# A nanobody against a DnaB-like helicase

The target was a DnaB-like replicative helicase sequence, possibly a single domain, from an unclassified Caudoviricetes virus: MENRNLSNLNPVRSVYTVIGSICQDTELLRHNDCQLKPEDFMQSLHRIVFKAINNIVFNASGDRVTNITAIDIDNYLSSYPTQYKVWNEQKGYDYIQNCLEHANKETFWQSYDLLKKCLY

The starting binder was a 121-residue nanobody (VHH): QVQLVESGGGLVQAGGSLRLSCAASGYTSSIDNVGWFRQAPGKEREGVAAMYSDDGGTLYADSVKGRFTISRDKGKNTVYLQMDSLKPEDTATYYCAALITLPGGLSYEQWGQGTQVTVSS

In silico complex, binder last:
Amino acid sequence: MENRNLSNLNPVRSVYTVIGSICQDTELLRHNDCQLKPEDFMQSLHRIVFKAINNIVFNASGDRVTNITAIDIDNYLSSYPTQYKVWNEQKGYDYIQNCLEHANKETFWQSYDLLKKCLY
Amino acid sequence: QVQLVESGGGLVQAGGSLRLSCAASGYTSSIDNVGWFRQAPGKEREGVAAMYSDDGGTLYADSVKGRFTISRDKGKNTVYLQMDSLKPEDTATYYCAALITLPGGLSYEQWGQGTQVTVSS
């Protein structure tokens, strides 16, 4: 399909697998080949969750966080009123549950590639 | 249910300006982001500009950067596309579209009917 819709650039299943897999094993985000950016996520909920995960993983204290739960994300976002409103209105806990149900370290890089290709 | 209605199109000479409006009604709290798209006769539809609901961030097609500006009113129920320095190649039907949120991180697109912009040389 040559007609691109800016709002349809992120296939949700690929997002679920990418986010869910990282939540279960944050080393995927630290991997040299992982070049995820907030701009890779078109829907606001997906983008703010990725921003939260990224800041939790690469925290200023240097603590090595190995996994991330929905509660961790909720706690982080609670300090950012605009983002927290999006998280609550778009049912952030349900979203993370769906991500975790699709987590799969063996297919992570396939889903990562699909996610990046939808932007081009 | 969300309804989107575009307005503000018309005929303008090259170098001129137009301001398009996209008025949203219905369950507008479900709107995640809004974008402008255009389709010229015989060409594929292309994205022009988008605005994100979480931080007001914007995205523009390279062909319109510096000439077009997307904005919204305080209530977030109307999104605008200010089009300056218009060129004949900007001639197209312009559509607004919204990403409508569903539970679980899902969404779907809602489209307006389009408004014609014609730029004469």
């Amino acid at each position: 399909m040559e007609n691109r819709n800016l709002s349809n650039l992120n296939p949700v299943r690929s997002v679920y697998t990418v986010i869910g897999s990282i939540c279960q094993d944050t080393e995927l985000l630290r991997h040299n080949d992982c070049q995820l950016k907030p701009e890779d996520f078109m829907q606001s909920l997906h983008r703010i969750v990725f921003k939260a995960i990224n800041n939790i993983v690469f925290n200023a204290s240097g603590d090595r966080v190995t996994n991330i739960t929905a509660i961790d994300i909720d706690n982080y976002l609670s300090s950012y009123p605009t983002q927290y409103k999006v998280w609550n209105e778009q049912k952030g806990y349900d979203y993370i549950q769906n991500c975790l149900e699709h987590a799969n370290k063996e297919t992570f890089w396939q889903s990562y590639d699909l996610l990046k290709k939808c932007l081009y | 249910q969300v309804q989107l209605v575009e307005s503000g199109g018309g005929l303008v000479q090259a170098g001129g300006s137009l301001r398009l409006s996209c008025a949203a009604s219905g369950y507008t709290s479900s709107i995640d982001n809004v974008g402008w798209f255009r389709q010229a006769p015989g060409k594929e539809r292309e994205g022009v500009a988008a605005m994100y609901s979480d931080d007001g961030g914007t995205l523009y097609a390279d062909s319109v950067k510096g000439r077009f500006t997307i904005s919204r009113d305080k209530g977030k129920n109307t999104v605008y596309l200010q089009m300056d320095s218009l060129k004949p190649e900007d001639t197209a039907t312009y559509y607004c579209a919204a990403l409508i949120t569903l539970p679980g991180g899902l969404s779907y697109e809602q489209w307006g009917q389009g408004t014609q912009v014609t730029v004469s040389s």

Residues are numbered sequentially along each chain, without an antibody numbering scheme. The site centred on target Met42–Arg47, a loop running into a helix, which met all three of the binder's complementarity-determining regions (CDRs). CDR3 also reached target Val12, Tyr16, Gln90 and Asn98, while the framework lay against the target's N-terminal loop.

All structures and outcomes here were computed, with no assay behind them. Each mutant was made from, and compared with, the best design so far, called the reference.

## Mutant 1

With Asp54→Gly + Gly104→Leu in place, the binder was predicted to bind far worse. No reliable complex emerged. In CDR2, Asp54 had packed on target Ser44 and formed a salt bridge with Arg47, which glycine cannot do. In CDR3, the Gly104 backbone had hydrogen-bonded to target Tyr16 and Asn98, an approach that leucine might crowd. The starting design remained the reference.

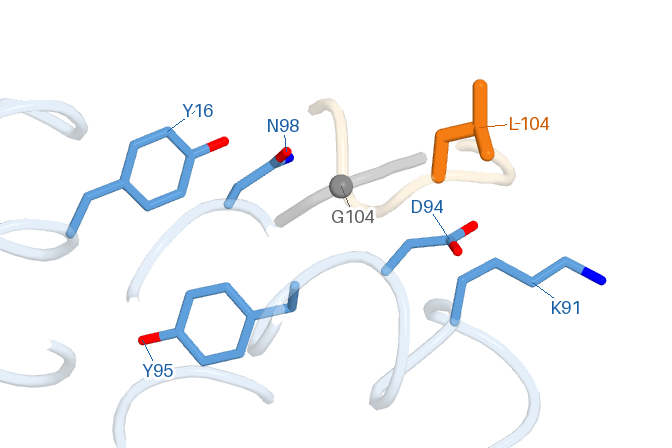
Gly104→Leu laid onto the reference pose near target Tyr16 and Asn98, with the old residue gray, the new one orange and target residues blue. Here and below, any dashes link polar atoms that lie close in one sampled model; the description keeps to bonds found in a majority of the models.

## Mutant 2

For Gly104→Asn + Ser107→Asn, the prediction was sharply reduced binding. The mutant found no convincing placement. Asparagine can form hydrogen bonds, but it added bulk at 104 and outreached the small Ser107 hydroxyl that had bonded to target Gln43. Polarity alone seemed insufficient for this stretch of CDR3.

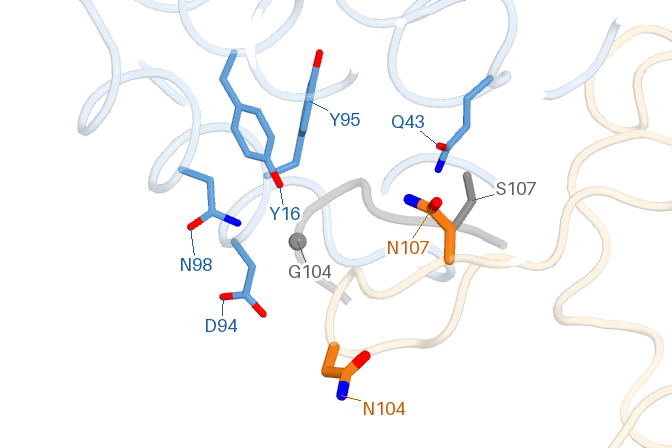
Gly104→Asn + Ser107→Asn on the reference pose, with target Tyr16, Gln43 and Asn98.

## Mutant 3

Against Tyr52→Phe + Asp54→Asn + Gly104→Met + Leu106→Glu, the reference was predicted to be much the better binder. The mutant's orientation was unresolved. CDR2 lost the hydroxyl of Tyr52, whose side chain had lain against target Met42 and Arg47, and the charge that paired Asp54 with Arg47. CDR3 gained bulk at 104 and a charge where Leu106 had touched target Val12. Any of these could have contributed.

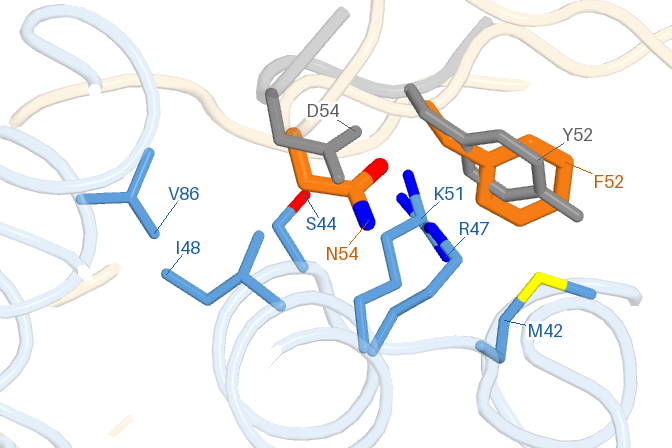
Tyr52→Phe + Asp54→Asn on the reference pose, with target Met42, Ser44 and Arg47.

## Mutant 4

When Leu99→Val + Ser107→Arg was applied, contact with the target was expected to weaken greatly. No dependable pose was obtained. Both CDR3 residues had met target Gln43, Leu99 by packing (also on Ser7) and Ser107 by a hydrogen bond. Valine may have fallen short, or arginine may have been too long to fit.

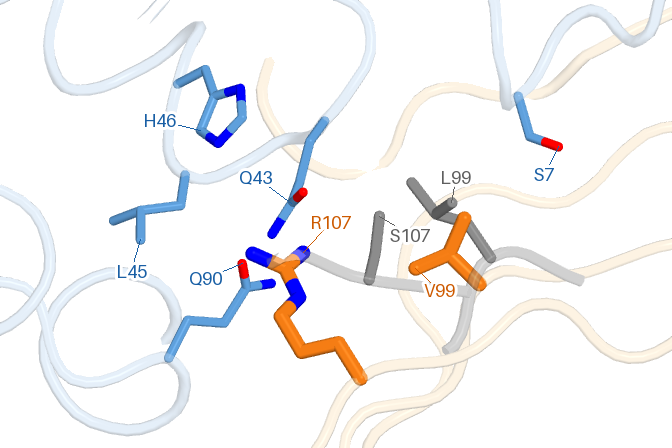
Leu99→Val + Ser107→Arg on the reference pose, with target Ser7 and Gln43.

## Mutant 5

Carrying Asp32→Arg + Tyr52→Phe, the binder was predicted to bind much more weakly. Its position on the target was uncertain. In CDR1, Asp32 had packed on target Gln43 and Ser44 and hydrogen-bonded to both the backbone and side chain of Ser44. A carboxylate suits such a site at the start of a helix, whereas arginine is long and positive. The effect of phenylalanine could not be separated.

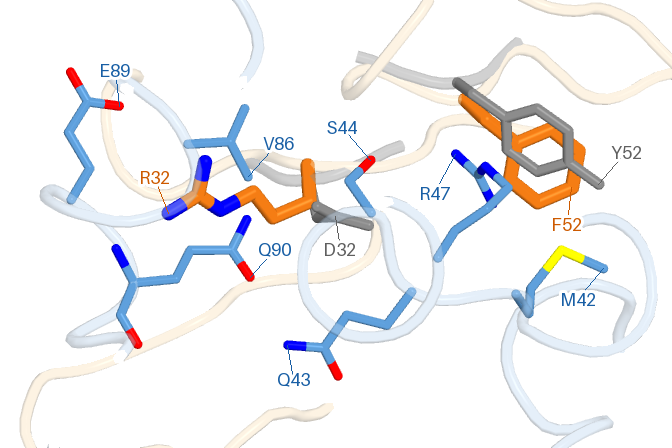
Asp32→Arg + Tyr52→Phe on the reference pose, with target Met42, Gln43, Ser44 and Arg47.

## Mutant 6

Tyr52→Asp + Glu109→Asp drew a prediction of greatly reduced binding. No clear binding mode remained. Aspartate offered target Arg47 an opposite charge but removed the ring that had covered it and Met42. Shortening Glu109 may also have withdrawn that CDR3 residue from target Asn5.

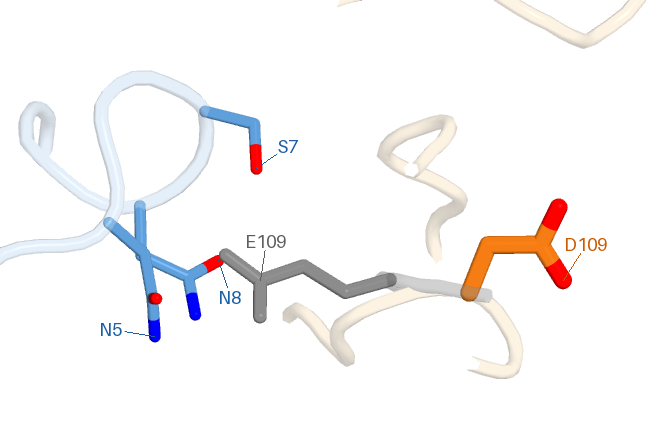
Glu109→Asp on the reference pose, with target Asn5, Ser7 and Asn8.

## Mutant 7

Compared with Asp32→Ser + Asn33→Phe + Gly105→Glu + Leu106→Glu, the reference kept a wide lead in predicted binding. The mutant could not be placed reliably. CDR1 gave up its carboxylate at target Ser44 and the Asn33 amide that had bonded to the Met42 backbone. CDR3 acquired adjacent negative charges, one where the Gly105 backbone had bonded to target His46, so several anchors may have suffered together.

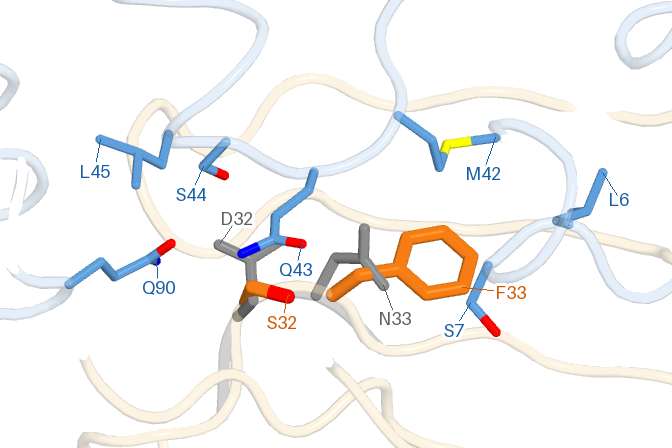
Asp32→Ser + Asn33→Phe on the reference pose, with target Met42, Gln43 and Ser44.

## Mutant 8

Once Leu106→Pro + Glu109→Asp was introduced, the modelled association weakened steeply. No trustworthy pose resulted. Leu106 had packed on target Val12, and Glu109 on Asn5. Proline restricts the backbone and lacks an amide hydrogen, so it might have distorted the neighbouring glycines, although the shorter acid could also have mattered.

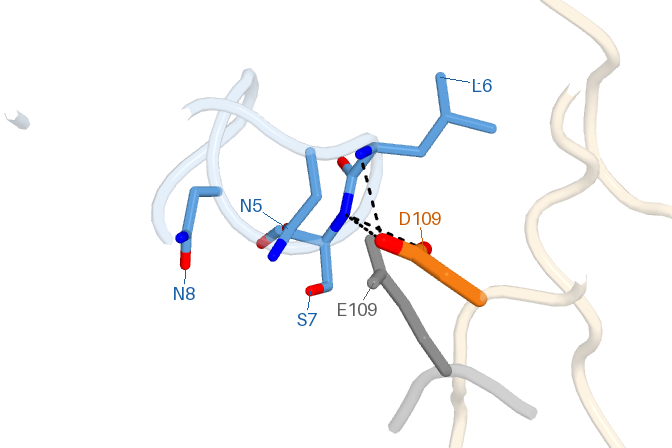
Glu109→Asp with target Asn5, Leu6, Ser7 and Asn8.

## Mutant 9

With Ala50→Trp + Pro103→Ser in place, the binder was predicted to bind better. Neither original residue had touched the target consistently. In CDR2, Trp50 now packed on target Leu9 and Met42 and hydrogen-bonded to the Met42 backbone, while Ser103 in CDR3 only grazed target Lys91 and Asp94.

The pose shifted. Binder Asn33 gained a hydrogen bond to target Ser44, Tyr52 gained one to the Phe41 backbone, and framework Phe37 reached Leu9, while Glu109 left Asn5. Covering a hydrophobic patch with the large indole was a plausible explanation, although neither substitution was tested alone. This mutant became the reference.

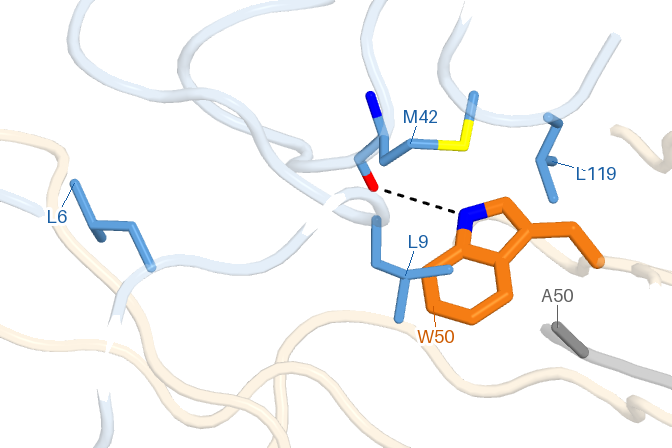
Ala50→Trp with target Leu6, Leu9, Met42 and Leu119.

## Mutant 10

For Asn33→Asp + Tyr52→Thr + Leu99→Glu + Gly104→Met, the forecast was a large loss of binding. The complex was poorly defined. Unlike Asn33, aspartate could not donate a side-chain hydrogen bond to the target's Met42 backbone. Threonine probably could not reach the target Glu39 and Phe41 backbones as Tyr52 had. Glutamate put a charge where Leu99 had packed on target Leu9, Asn10, Met42 and Gln43, and position 104 was again enlarged.

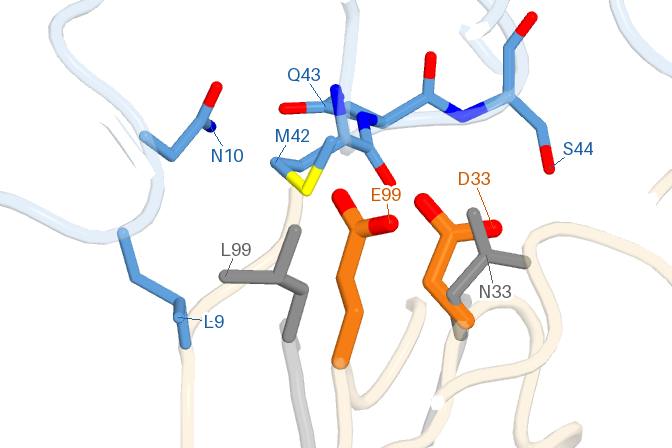
Asn33→Asp + Leu99→Glu on the reference pose, with target Leu9, Asn10, Met42, Gln43 and Ser44.

## Mutant 11

With Tyr52→Arg + Asp54→Glu + Thr101→Pro + Tyr108→His, the reference was outperformed in predicted binding. Glu54 kept the salt bridge to target Arg47, though not Asp54's additional bridge to Lys51 or its packing on Ser44 and Ile48. Pro101 packed on target Gln90 as threonine had, and position 108 still made no consistent contact. Arg52 gave up the tyrosine's interactions and sat near the like-charged Arg47.

As the pose moved, hydrogen bonds from binder Asp32 to Gln90, Asn33 to Ser44 and Trp50 to the Met42 backbone were lost. The contacts did not explain the gain, though proline may have stiffened CDR3. All four substitutions were carried into the new reference.

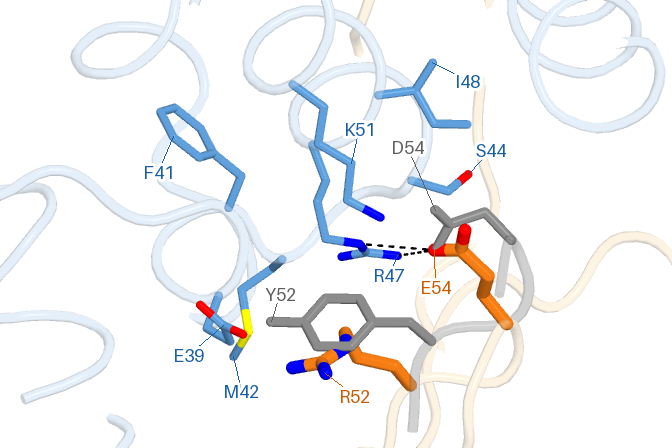
Tyr52→Arg + Asp54→Glu with target Glu39, Phe41, Met42, Arg47 and Lys51.

## Mutant 12

When Leu99→Gly + Ser103→Arg + Gly105→Ser + Ser107→Thr was applied, predicted binding fell heavily. The mutant had no settled orientation. Glycine removed the side chain that had packed on target Asn10 and Gln43, and arginine brought positive charge toward target Lys91. The other substitutions added bulk beside hydrogen bonds to target His46 and Asn10, possibly crowding CDR3.

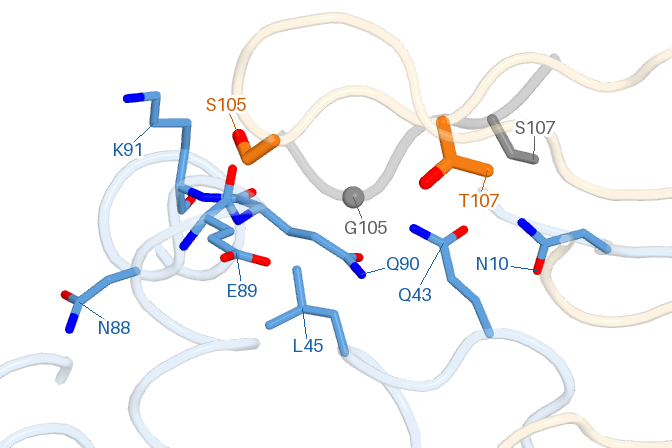
Gly105→Ser + Ser107→Thr on the reference pose, with target Asn10, Gln43 and Leu45.

## Mutant 13

Bearing Pro101→Thr + Leu106→Glu, the binder was predicted to bind far worse. Yet Thr101 still packed on target Gln90, and Glu106 kept leucine's backbone hydrogen bond to Gln43 while adding a bond to Tyr16. Binder Gly105 and Ser107 also gained bonds to Gln43. These contacts did not account for the decline. The cost of stripping water from a carboxylate, or a more flexible loop, may have outweighed them.

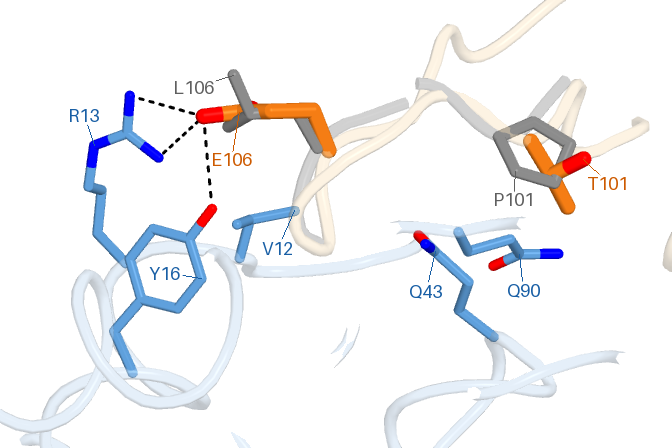
Pro101→Thr + Leu106→Glu with target Val12, Tyr16, Gln43 and Gln90.

## Mutant 14

Asp32→Ser + Trp50→Ala + Arg52→Tyr + Ser107→Pro was predicted to reduce binding severely. No credible pose survived. Restoring tyrosine removed the like-charge pairing with target Arg47, but the mutant also lost the indole covering Leu9 and Met42, the carboxylate at Ser44 and the hydroxyl bonded to Asn10. Those losses could have masked any benefit.

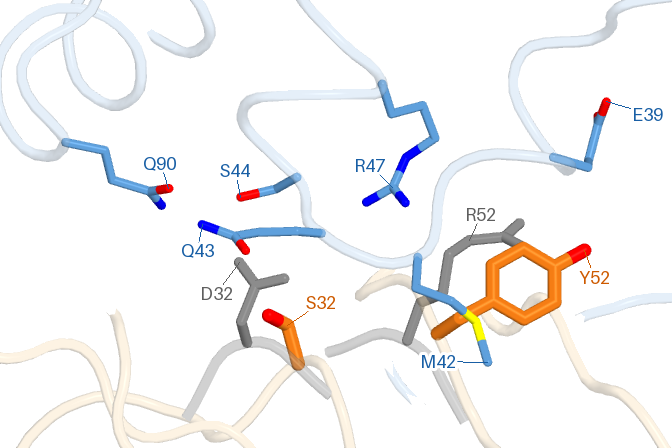
Asp32→Ser + Arg52→Tyr on the reference pose, with target Met42, Ser44 and Arg47.

## Mutant 15

Set against Asn33→Gln + Leu102→Asp + Ser103→Gly + Gly104→Leu, the reference was expected to bind far better. The mutant's placement was unreliable. Leu102 had only brushed target Gln90, and Ser103 had rested on Lys91. The likelier liabilities were lengthening the amide bonded to the target's Met42 backbone and adding a side chain beside Tyr16 and Asn98.

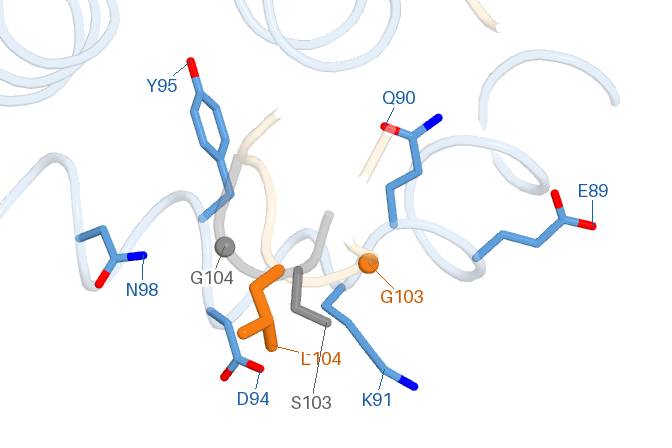
Ser103→Gly + Gly104→Leu with target Lys91, Asp94, Tyr95 and Asn98.

## Mutant 16

After Asp32→Thr + Leu59→Val + Leu102→Tyr + Ser103→Arg, the computed interaction weakened greatly. Thr32 held none of aspartate's contacts with target Gln43 and Ser44. In CDR2, Val59 scarcely reached target Leu119, on which leucine had packed. Tyr102 merely skimmed target Glu89, and Arg103 stayed against Lys91.

The pose shifted, breaking the bridge from binder Glu54 to Arg47 and the backbone bond from Leu106 to Gln43. New contacts from binder Arg52 to the Glu39 backbone, Leu99 to Leu6 and Ser107 to Gln43 apparently did not compensate.

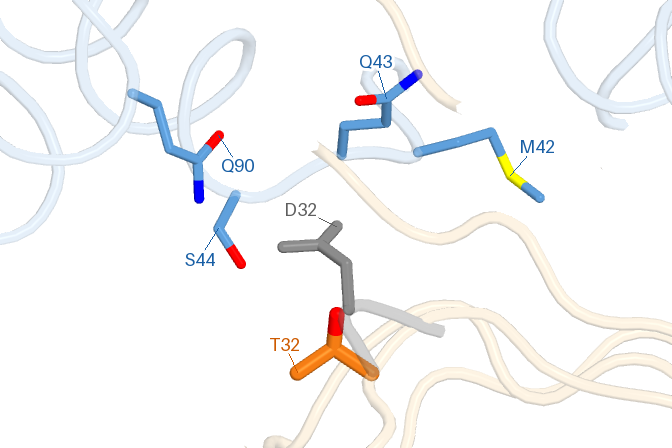
Asp32→Thr with target Met42, Gln43, Ser44 and Gln90.

## What the target favored

The best design was mutant 11, carrying Ala50→Trp + Tyr52→Arg + Asp54→Glu + Thr101→Pro + Pro103→Ser + Tyr108→His: QVQLVESGGGLVQAGGSLRLSCAASGYTSSIDNVGWFRQAPGKEREGVAWMRSEDGGTLYADSVKGRFTISRDKGKNTVYLQMDSLKPEDTATYYCAALIPLSGGLSHEQWGQGTQVTVSS

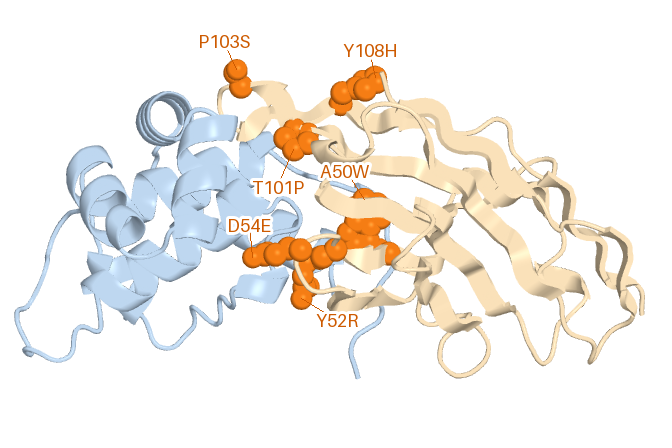
The final complex, with the target pale blue, the binder pale orange and the substituted side chains as orange spheres.

Its predicted binding far exceeded that of the starting design, although the modelled interface carried only moderate confidence. Because substitutions always came in groups, the preferences at individual positions remained inferences.

Around target Met42–Arg47, the predictions favored binder Asp32 bonded to Ser44, Asn33 bonded to the Met42 backbone, and an acid at 54 paired with Arg47. They favored hydrophobic cover for target Leu6, Leu9 and Met42 from Phe37 and a large aromatic at 50, with Leu59 against Leu119. Position 52 accepted tyrosine or arginine, and 101 threonine or proline.

In CDR3, the predictions favored Leu99 against target Gln43, glycines at 104 and 105 for backbone bonds to Tyr16, Asn98 and His46, leucine at 106 and a small serine at 107. They argued against removing the acids at 32 and 54, enlarging either glycine or placing glutamate at 106, even where new hydrogen bonds appeared.